# Redesigning an antibody Fv against a phage tail protein

The target is a phage tail protein from Gammaproteobacteria.

Target sequence: MTRGTDLTADIKANLELINPAAGYYTDLKGVFELRAAKDNQPMPFALLAWQDDATEKRGLRDAQRLRSYAVQGVFPSEAALADLEKFHFDVLRALGYGARVFGRPINAVIVGDSAEIEPAIDGSTKTTITITLEARYTEAYA

Starting Fv, with VH and VL each numbered sequentially: VH: EVQLQQSGAELVKPGASVKISCKASGYTFTDHAMNWVKQSRGKSLEWIGYISPENGATNYNQRFKGKATLTVDKSSSTAYIQLNSLTSEDSAVYYCARIGLHDGDSQSYWGQGTSVTVSS VL: DIVMTQTTSSLSASLGDRVTISCRASQDKASFVNWYQQKPDGTVKLLLYYNNQLASGVPSRFSGSGSGTDYSLTISNLEPEDIATYYCQQLKKSTWTFGGGTKLEIK

Structure prediction before any mutation:
Amino acid sequence: MTRGTDLTADIKANLELINPAAGYYTDLKGVFELRAAKDNQPMPFALLAWQDDATEKRGLRDAQRLRSYAVQGVFPSEAALADLEKFHFDVLRALGYGARVFGRPINAVIVGDSAEIEPAIDGSTKTTITITLEARYTEAYA
Amino acid sequence: EVQLQQSGAELVKPGASVKISCKASGYTFTDHAMNWVKQSRGKSLEWIGYISPENGATNYNQRFKGKATLTVDKSSSTAYIQLNSLTSEDSAVYYCARIGLHDGDSQSYWGQGTSVTVSS
Amino acid sequence: DIVMTQTTSSLSASLGDRVTISCRASQDKASFVNWYQQKPDGTVKLLLYYNNQLASGVPSRFSGSGSGTDYSLTISNLEPEDIATYYCQQLKKSTWTFGGGTKLEIK
């Protein structure tokens, strides 16, 4: 396993805790890497991927990397704006923004975030919110 | 200060129903799900399910479907569990509980427990 | 479904001792284990969440470790108020699963 794959798994595991039993607003029905959700996946659910990964600083046998993760919440088109806002809040709390790094199995820090809501387009039955997270981590190249 | 105050002990006959209340104070009741937990004498904690007070949505442990019904009254900030068709196996202490599992708000609040005794 | 197993049901130790309570999950998927303390009067509180993170107001003599299927709670410098039953718990797929509990007694 690489440090990058461990980071992705750690983010996924933290997102999978988003449910009312654990004190979150959103009853998240599943978290899927890339587009692995089934066609009839109950909503809301989240898609997890990264979009960019770049060297920030080079070391002798390692590199400090900056990776942009996308967490896309997929909601029914009739979802209230407040539901998407609560999901946004839940994601940031689940990832320990500003105070913690994912139970610290890996040296990674969330150093930035942004969010965008994609309004329904003609014929669409869903509304999405995409939360972008900038994660700083160190990869080892032996 | 968060408090969960449960109704008093119940002594009931087999086949009857009982309804236990859990009155919440010190927080916005609709912001947090209420969990219910069973503990038979000398045994472990067993999760029954939760209810989300904002919309009444529930999630039950499969073992308690048909046995337990969770409801809320938003106006009184009170959660309820109703237990039907009681048998001696339902004799236990029942707890309501609210938790948060994230940085900076990792706390649990439990009611004092309500003892239900089903006479055999 | 996840089963949480605490094979030690009762444990005796002396004041000031270091004790370790074990918990095994039936599956080794990425799990977060919480630990609860139940006092003899029935009072329950969260001690640890996410395997090793202290809940609010919990003394640092409590610590947690583990990954995969094997988890433990360690109590350093045992004090009289630590007489209690300790439960591990996993929260996965919107459900709670508790271990069978370990009762701690002080000699």
């Amino acid at each position: 396993m690489t440090r990058g794959t461990d980071l992705t798994a750690d983010i996924k595991a933290n997102l999978e805790l988003i449910n009312p039993a654990a004190g979150y607003y959103t009853d998240l029905k599943g978290v899927f890497e890339l587009r692995a959700a089934k066609d009839n996946q109950p909503m809301p659910f989240a898609l997890l991927a990264w979009q960019d990964d770049a060297t920030e600083k080079r070391g002798l046998r390692d590199a400090q990397r900056l990776r942009s993760y996308a967490v896309q919440g997929v909601f029914p088109s009739e979802a209230a704006l407040a539901d998407l806002e609560k999901f946004h809040f839940d994601v940031l709390r689940a990832l320990g923004y500003g105070a913690r790094v994912f139970g610290r199995p890996i040296n990674a820090v969330i150093v930035g975030d942004s969010a965008e809501i994609e309004p329904a387009i003609d014929g669409s039955t869903k509304t999405t919110i995409t939360i972008t997270l900038e994660a700083r981590y160190t990869e080892a190249y032996a | 200060e968060v408090q969960l105050q449960q109704s008093g002990a119940e002594l009931v006959k087999p086949g009857a129903s009982v309804k236990i209340s859990c009155k919440a104070s010190g927080y916005t009741f609709t912001d947090h799900a209420m969990n219910w937990v069973k503990q038979s004498r000398g045994k472990s904690l067993e999760w029954i399910g939760y209810i989300s007070p904002e919309n009444g949505a529930t999630n039950y442990n499969q073992r308690f479907k048909g046995k337990a019904t969770l409801t809320v009254d938003k106006s009184s900030s009170t959660a309820y569990i109703q237990l039907n068709s009681l048998t001696s196996e339902d004799s236990a202490v029942y707890y309501c509980a609210r938790i948060g599992l994230h940085d900076g708000d990792s706390q649990s609040y439990w009611g004092q427990g309500t003892s239900v005794t089903v006479s055999s | 479904d996840i089963v949480m197993t605490q094979t030690t049901s009762s444990l005796s130790a002396s004041l000031g001792d270091r004790v370790t309570i074990s918990c095994r999950a039936s599956q080794d998927k990425a799990s977060f284990v919480n630990w609860y303390q139940q006092k003899p009067d029935g009072t329950v509180k969260l001690l640890l969440y996410y395997n090793n993170q202290l809940a609010s107001g919990v003394p640092s003599r409590f610590s947690g470790s583990g990954s995969g299927t094997d988890y433990s709670l360690t109590i350093s410098n045992l004090e009289p108020e630590d007489i209690a039953t300790y439960y591990c718990q996993q929260l996965k797929k919107s459900t709670w699963t508790f271990g069978g509990g370990t009762k701690l007694e002080i000699k």

All structures and binding effects described here are inferred by computation, and none has been observed experimentally.

## Trial 1: VL Phe32→Ala

VL Phe32 lies against Ala13, Asn14 and Leu17 on a target helix. Cut back to alanine, it gives a design predicted to bind more tightly, which becomes the working design.

The alanine only grazes target Leu17, but the surroundings adjust. VH Asn35 now hydrogen-bonds to the backbone of target Ala21 and VL Tyr50 meets target Asn14, while some packing against target Asn19, Ala22 and Tyr25 is lost. The ring may have kept the Fv from seating well.

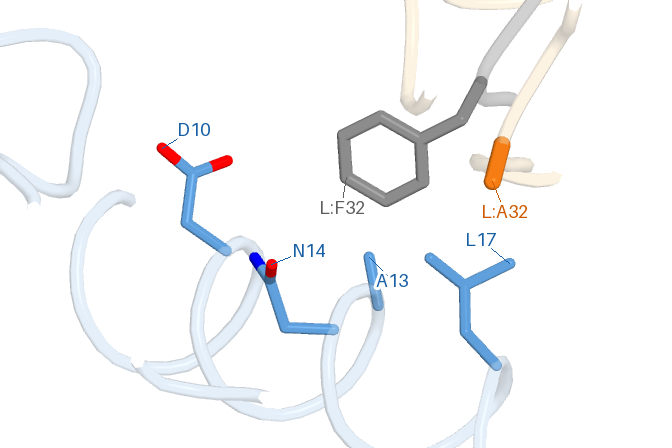
VL Phe32→Ala beside target Ala13, Asn14 and Leu17, with the old side chain gray, the new one orange and target residues blue. In every panel, a dashed line is a polar contact in that particular model; the text counts only contacts that most of the models share.

## Trial 2: VH Asp105→Glu, VL Leu91→Phe and VL Lys93→Ser

Of these residues, only VL Leu91 has steady contacts, with target Leu17 and Asn19. The combination is predicted to bind more tightly, and all three changes are kept.

VL Phe91 covers the same partners, while VH Glu105 and VL Ser93 find none. VL Asp28 gains a salt bridge to target Arg104, and VH Leu101 loses its backbone hydrogen bond to target Tyr24. The larger ring may fill its space better, but its contribution cannot be separated from the others.

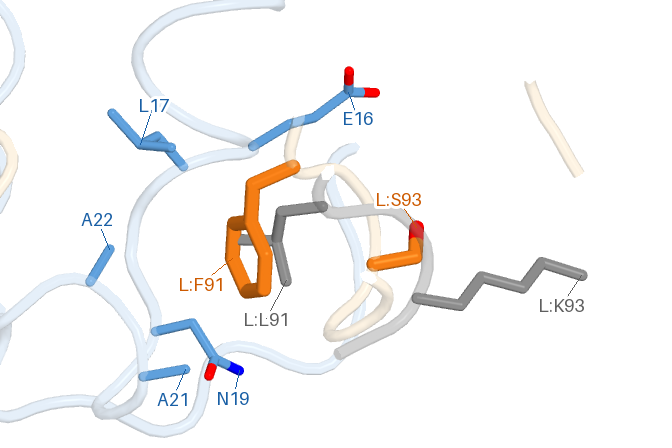
VL Leu91→Phe and Lys93→Ser, shown with target Leu17, Asn19, Ala21 and Ala22.

## Trial 3: VH Leu101→Phe

VH Leu101, in CDR-H3, touches target Leu17 and Ala22 and forms a main-chain hydrogen bond with the latter. With phenylalanine here, the Fv is predicted to bind much more weakly, so leucine stays.

The new residue keeps the interactions with target Ala22 but loses Leu17, and VL Phe91 parts from target Asn19. A salt bridge gained between VH Glu54 and target Lys86 does not compensate. A broad, rigid ring probably fits this spot less well than a branched aliphatic chain.

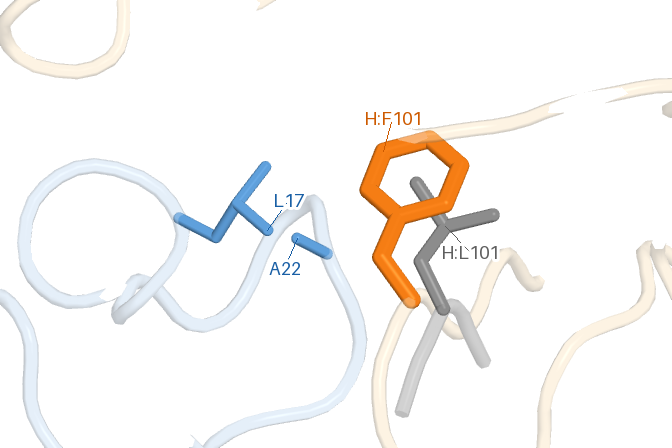
VH Leu101→Phe next to target Leu17 and Ala22.

## Trial 4: VH Ile99→Val and VL Ser94→Leu

VH Ile99 pairs its backbone with that of target Gly23, and VL Ser94 brushes target Asn19. The variant is predicted to bind much more weakly and is set aside.

VH Val99 rests against target Ala22 without the hydrogen bond, VL Leu94 has no stable partner, and the bridge from VL Asp28 to target Arg104 disappears. Disturbed backbone pairing is a plausible cause, though either change could be responsible.

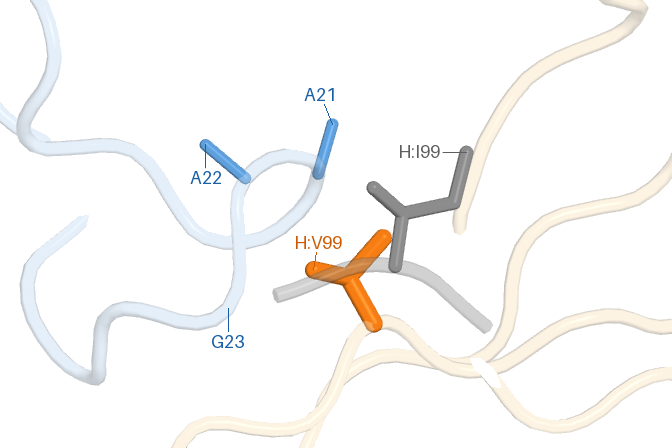
VH Ile99→Val alongside target Ala21, Ala22 and Gly23.

## Trial 5: VL Ser31→Asp

VL Ser31 sits against target Gly103 and hydrogen-bonds to its backbone. The aspartate version is predicted to bind more weakly, leaving the working design as it is.

Aspartate trades those contacts for a salt bridge to target Arg104, and VL Phe91 loses target Asn19. The ion pair may not repay the lost hydrogen bond and the cost of stripping water from a carboxylate.

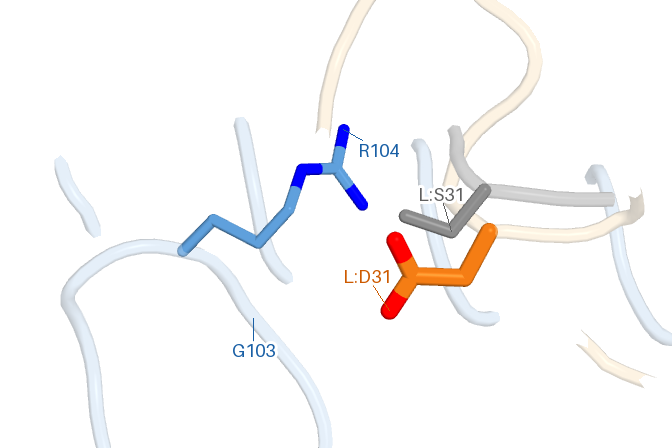
VL Ser31→Asp near target Gly103 and Arg104.

## Trial 6: VL Asp28→Trp and VL Ser94→Phe

Aromatic residues replace VL Asp28, which pairs with target Arg104, and VL Ser94, which just reaches target Asn19. This design is predicted to bind more weakly, and neither change is kept.

VL Phe94 meets target Leu28 and Lys29, and VL Tyr50 picks up target Arg100, but the tryptophan makes no lasting contact. Losing the salt bridge may outweigh the added packing.

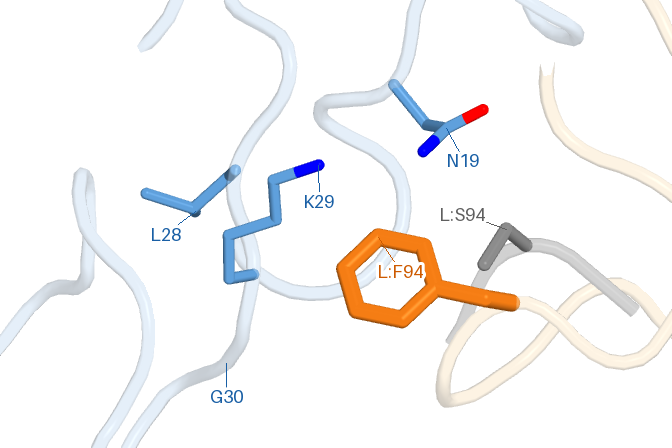
VL Ser94→Phe with target Asn19, Leu28 and Lys29.

## Trial 7: VH Leu101→Ile and VH His102→Phe

VH Leu101 contacts target Leu17 and Ala22. VH His102 lies across target Gly23, Tyr24 and Arg93, hydrogen-bonding to the glycine backbone and the arginine. With both replaced, the Fv is predicted to bind more tightly and becomes the working design.

VH Ile101 keeps the main-chain bond to target Ala22 and adds a backbone hydrogen bond to Tyr24. VH Phe102 covers the same surface as histidine without its hydrogen bonds, suggesting that they are dispensable. VH Glu105 and Glu54 form salt bridges to target Arg93 and Lys86 respectively, and VH Asp103 meets target Leu95, although VL Phe91 loses target Asn19. The pair appears to settle CDR-H3 more snugly, and neither change can take sole credit.

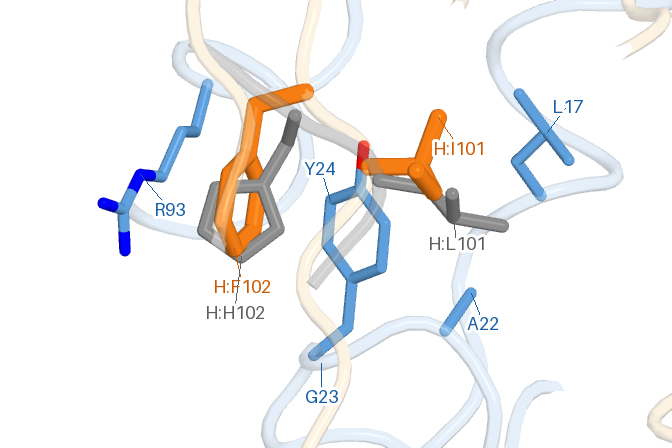
VH Leu101→Ile and His102→Phe among target Leu17, Ala22, Gly23, Tyr24 and Arg93.

## Trial 8: VH Ile101→Phe and VL Ala30→Leu

VH Ile101 holds target Ala22 and Tyr24 through its backbone, while VL Ala30 skims target Asp10, Ala13 and Arg104. The result is predicted to bind much more weakly and is dropped.

The Fv shifts on the target. VH Phe101 moves to target Arg93, VH Ile99 loses its bond to target Gly23, and VH Phe102 leaves target Gly23 and Tyr24. VL Leu30 only grazes target Arg104, and VL Lys92 gains a salt bridge to target Glu16. The disrupted CDR-H3 grip is the likelier problem.

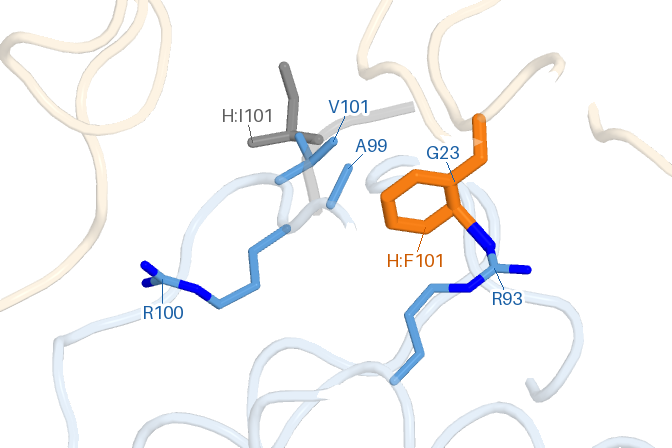
VH Ile101→Phe with target Gly23, Arg93 and Arg100, the old binder overlaid on the new pose.

## Trial 9: VH Ile101→Phe

Here VH Ile101, with its backbone bonds to target Ala22 and Tyr24, is changed alone. Again the Fv is predicted to bind much more weakly, and isoleucine remains.

The pose shifts, placing the ring against target Gly23, Tyr24 and Arg93, while VH Phe102 loses that glycine. The hydrogen bonds from VH Asn35 and Ile99 to the target backbone also go. Phenylalanine is therefore harmful without VL Leu30, probably because it is too bulky for the site that leucine and isoleucine occupy.

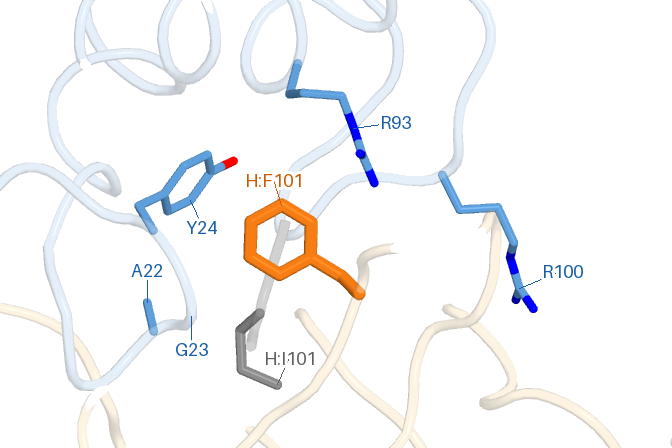
VH Ile101→Phe with target Ala22, Gly23, Tyr24 and Arg93, the old binder overlaid on the new pose.

## Trial 10: VL Ser31→Leu

In the current working design, VL Ser31 no longer contacts the target consistently. The leucine variant is predicted to bind about as tightly, and serine is retained.

Leucine finds no partner either, which probably explains the indifference. A new contact between VL Phe91 and target Ala21 brings no evident benefit.

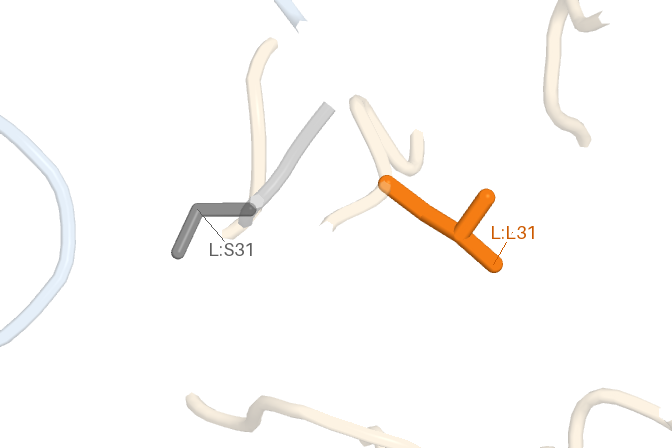
VL Ser31→Leu, the old binder overlaid on the new pose, with no target residue near enough to draw.

## Trial 11: VH Gly100→Tyr and VH Phe102→Leu

VH Gly100 lightly contacts target Ala22 and Gly23, and VH Phe102 spans target Gly23, Tyr24 and Arg93. Changing both gives a design predicted to bind much more weakly, which is not carried forward.

Tyrosine adds bulk without new contacts, and leucine reaches only target Arg93. The salt bridges from VH Glu54 and Glu105 vanish, as does the contact of VH Asp103 with target Leu95, while VL Ser67 meets target Arg104. Lost aromatic coverage, strain from replacing glycine, or both could be responsible.

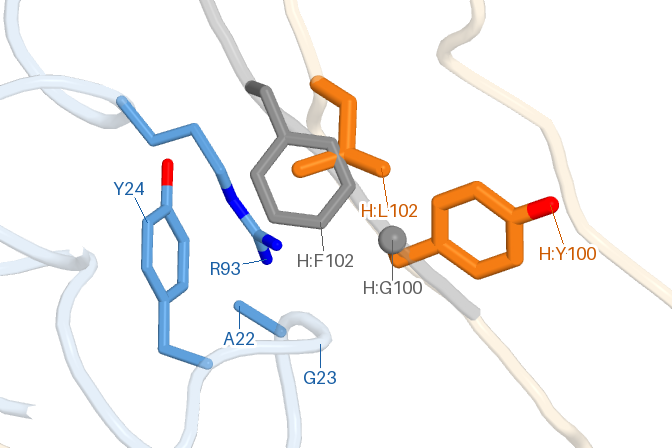
VH Gly100→Tyr and Phe102→Leu beside target Ala22, Gly23, Tyr24 and Arg93.

## Trial 12: VL Gln53→Asn

VL Gln53 makes glancing contact with target Arg100. Shortening it leaves predicted binding essentially unchanged, so glutamine stays.

Asparagine brushes target Arg100 and Phe102, and VH Asp103 gains contact with target Ala94. Either amide seems too peripheral to matter much.

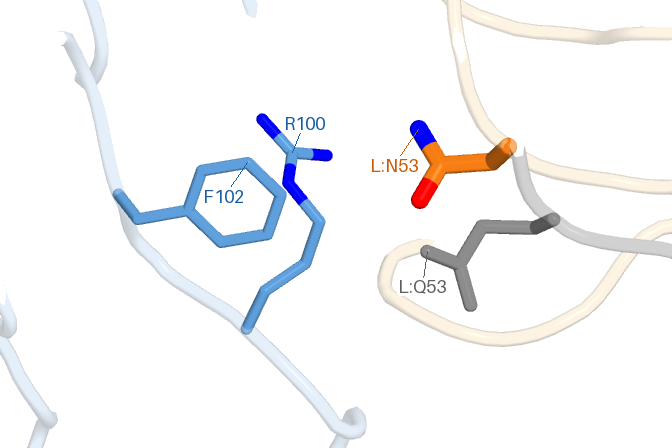
VL Gln53→Asn near target Arg100 and Phe102.

## Trial 13: VH Tyr50→Arg

VH Tyr50 lies against target Pro20 and Ala21 and hydrogen-bonds to target Asp27. With arginine, the Fv is predicted to bind much more weakly, and tyrosine is kept.

The variant cannot be placed reliably on the target, so there are no new contacts to interpret. Arginine could in principle pair with the aspartate, but may be a poor substitute for a ring against proline.

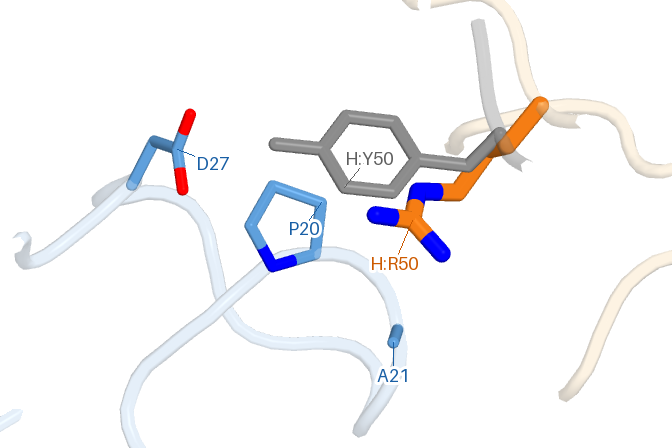
VH Tyr50→Arg with target Pro20, Ala21 and Asp27.

## Trial 14: VH Ser52→Gly and VL Tyr50→Arg

VH Ser52 just reaches target Pro20, while VL Tyr50 rests against target Asn14, Leu17 and Arg100. This pair is predicted to bind more tightly, and both changes are adopted.

The glycine has no steady contact. VL Arg50 keeps the packing against target Asn14 and Leu17 and adds hydrogen bonds to Asn14 and the backbone of target Ala94. VL Phe91 gains target Ala21. These gains may outweigh the nearby positive charge of target Arg100 and the loss of the VH Glu54 salt bridge, though neither change is tested alone.

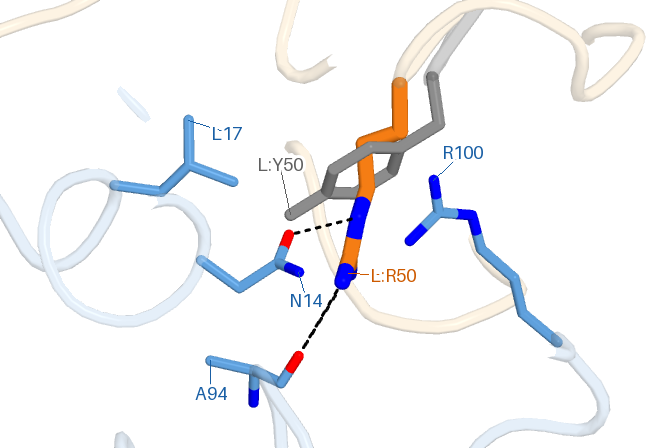
VL Tyr50→Arg among target Asn14, Leu17, Ala94 and Arg100.

## The resulting design

The design from trial 14 is the best overall. It is predicted to bind much more tightly than the starting Fv, with a confidently modelled interface. It carries VH Ser52→Gly, Leu101→Ile, His102→Phe and Asp105→Glu, together with VL Phe32→Ala, Tyr50→Arg, Leu91→Phe and Lys93→Ser.

Final sequence: VH: EVQLQQSGAELVKPGASVKISCKASGYTFTDHAMNWVKQSRGKSLEWIGYIGPENGATNYNQRFKGKATLTVDKSSSTAYIQLNSLTSEDSAVYYCARIGIFDGESQSYWGQGTSVTVSS VL: DIVMTQTTSSLSASLGDRVTISCRASQDKASAVNWYQQKPDGTVKLLLYRNNQLASGVPSRFSGSGSGTDYSLTISNLEPEDIATYYCQQFKSSTWTFGGGTKLEIK

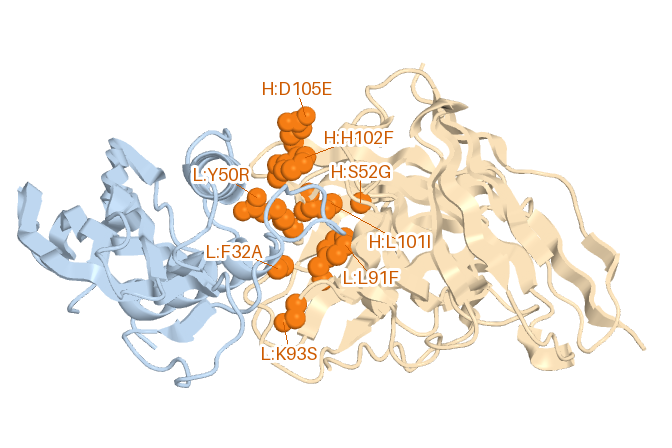
The final complex, with the target pale blue, the binder pale orange and side chains that differ from the start as orange spheres.

## What this target wants from a binder

The predictions favor a CDR-H3 that pairs its backbone with the target loop at Ala22 and Gly23. The preferred arrangement has isoleucine at VH 99, glycine at VH 100, a branched aliphatic residue at VH 101 and a ring at VH 102 over target Tyr24 and Arg93. VH Asp103 adds hydrogen bonds to the backbone of target Arg93 and Gly98, and VH Glu105 pairs with that arginine's charge. Around target Pro20, Ala21 and Asp27, the favored partners are VH Tyr50 and the amide of VH Asn35.

Along the target helix bearing Asn14 and Leu17, the models prefer a small residue at VL 32. Phenylalanine at VL 91 and a long hydrogen-bond donor at VL 50 also fit, although both arrive with other changes.

The predictions argue most directly against phenylalanine at VH 101, arginine at VH 50 and aspartate at VL 31. More broadly, they discourage gaining a peripheral contact or salt bridge at the expense of the fit around the target loop.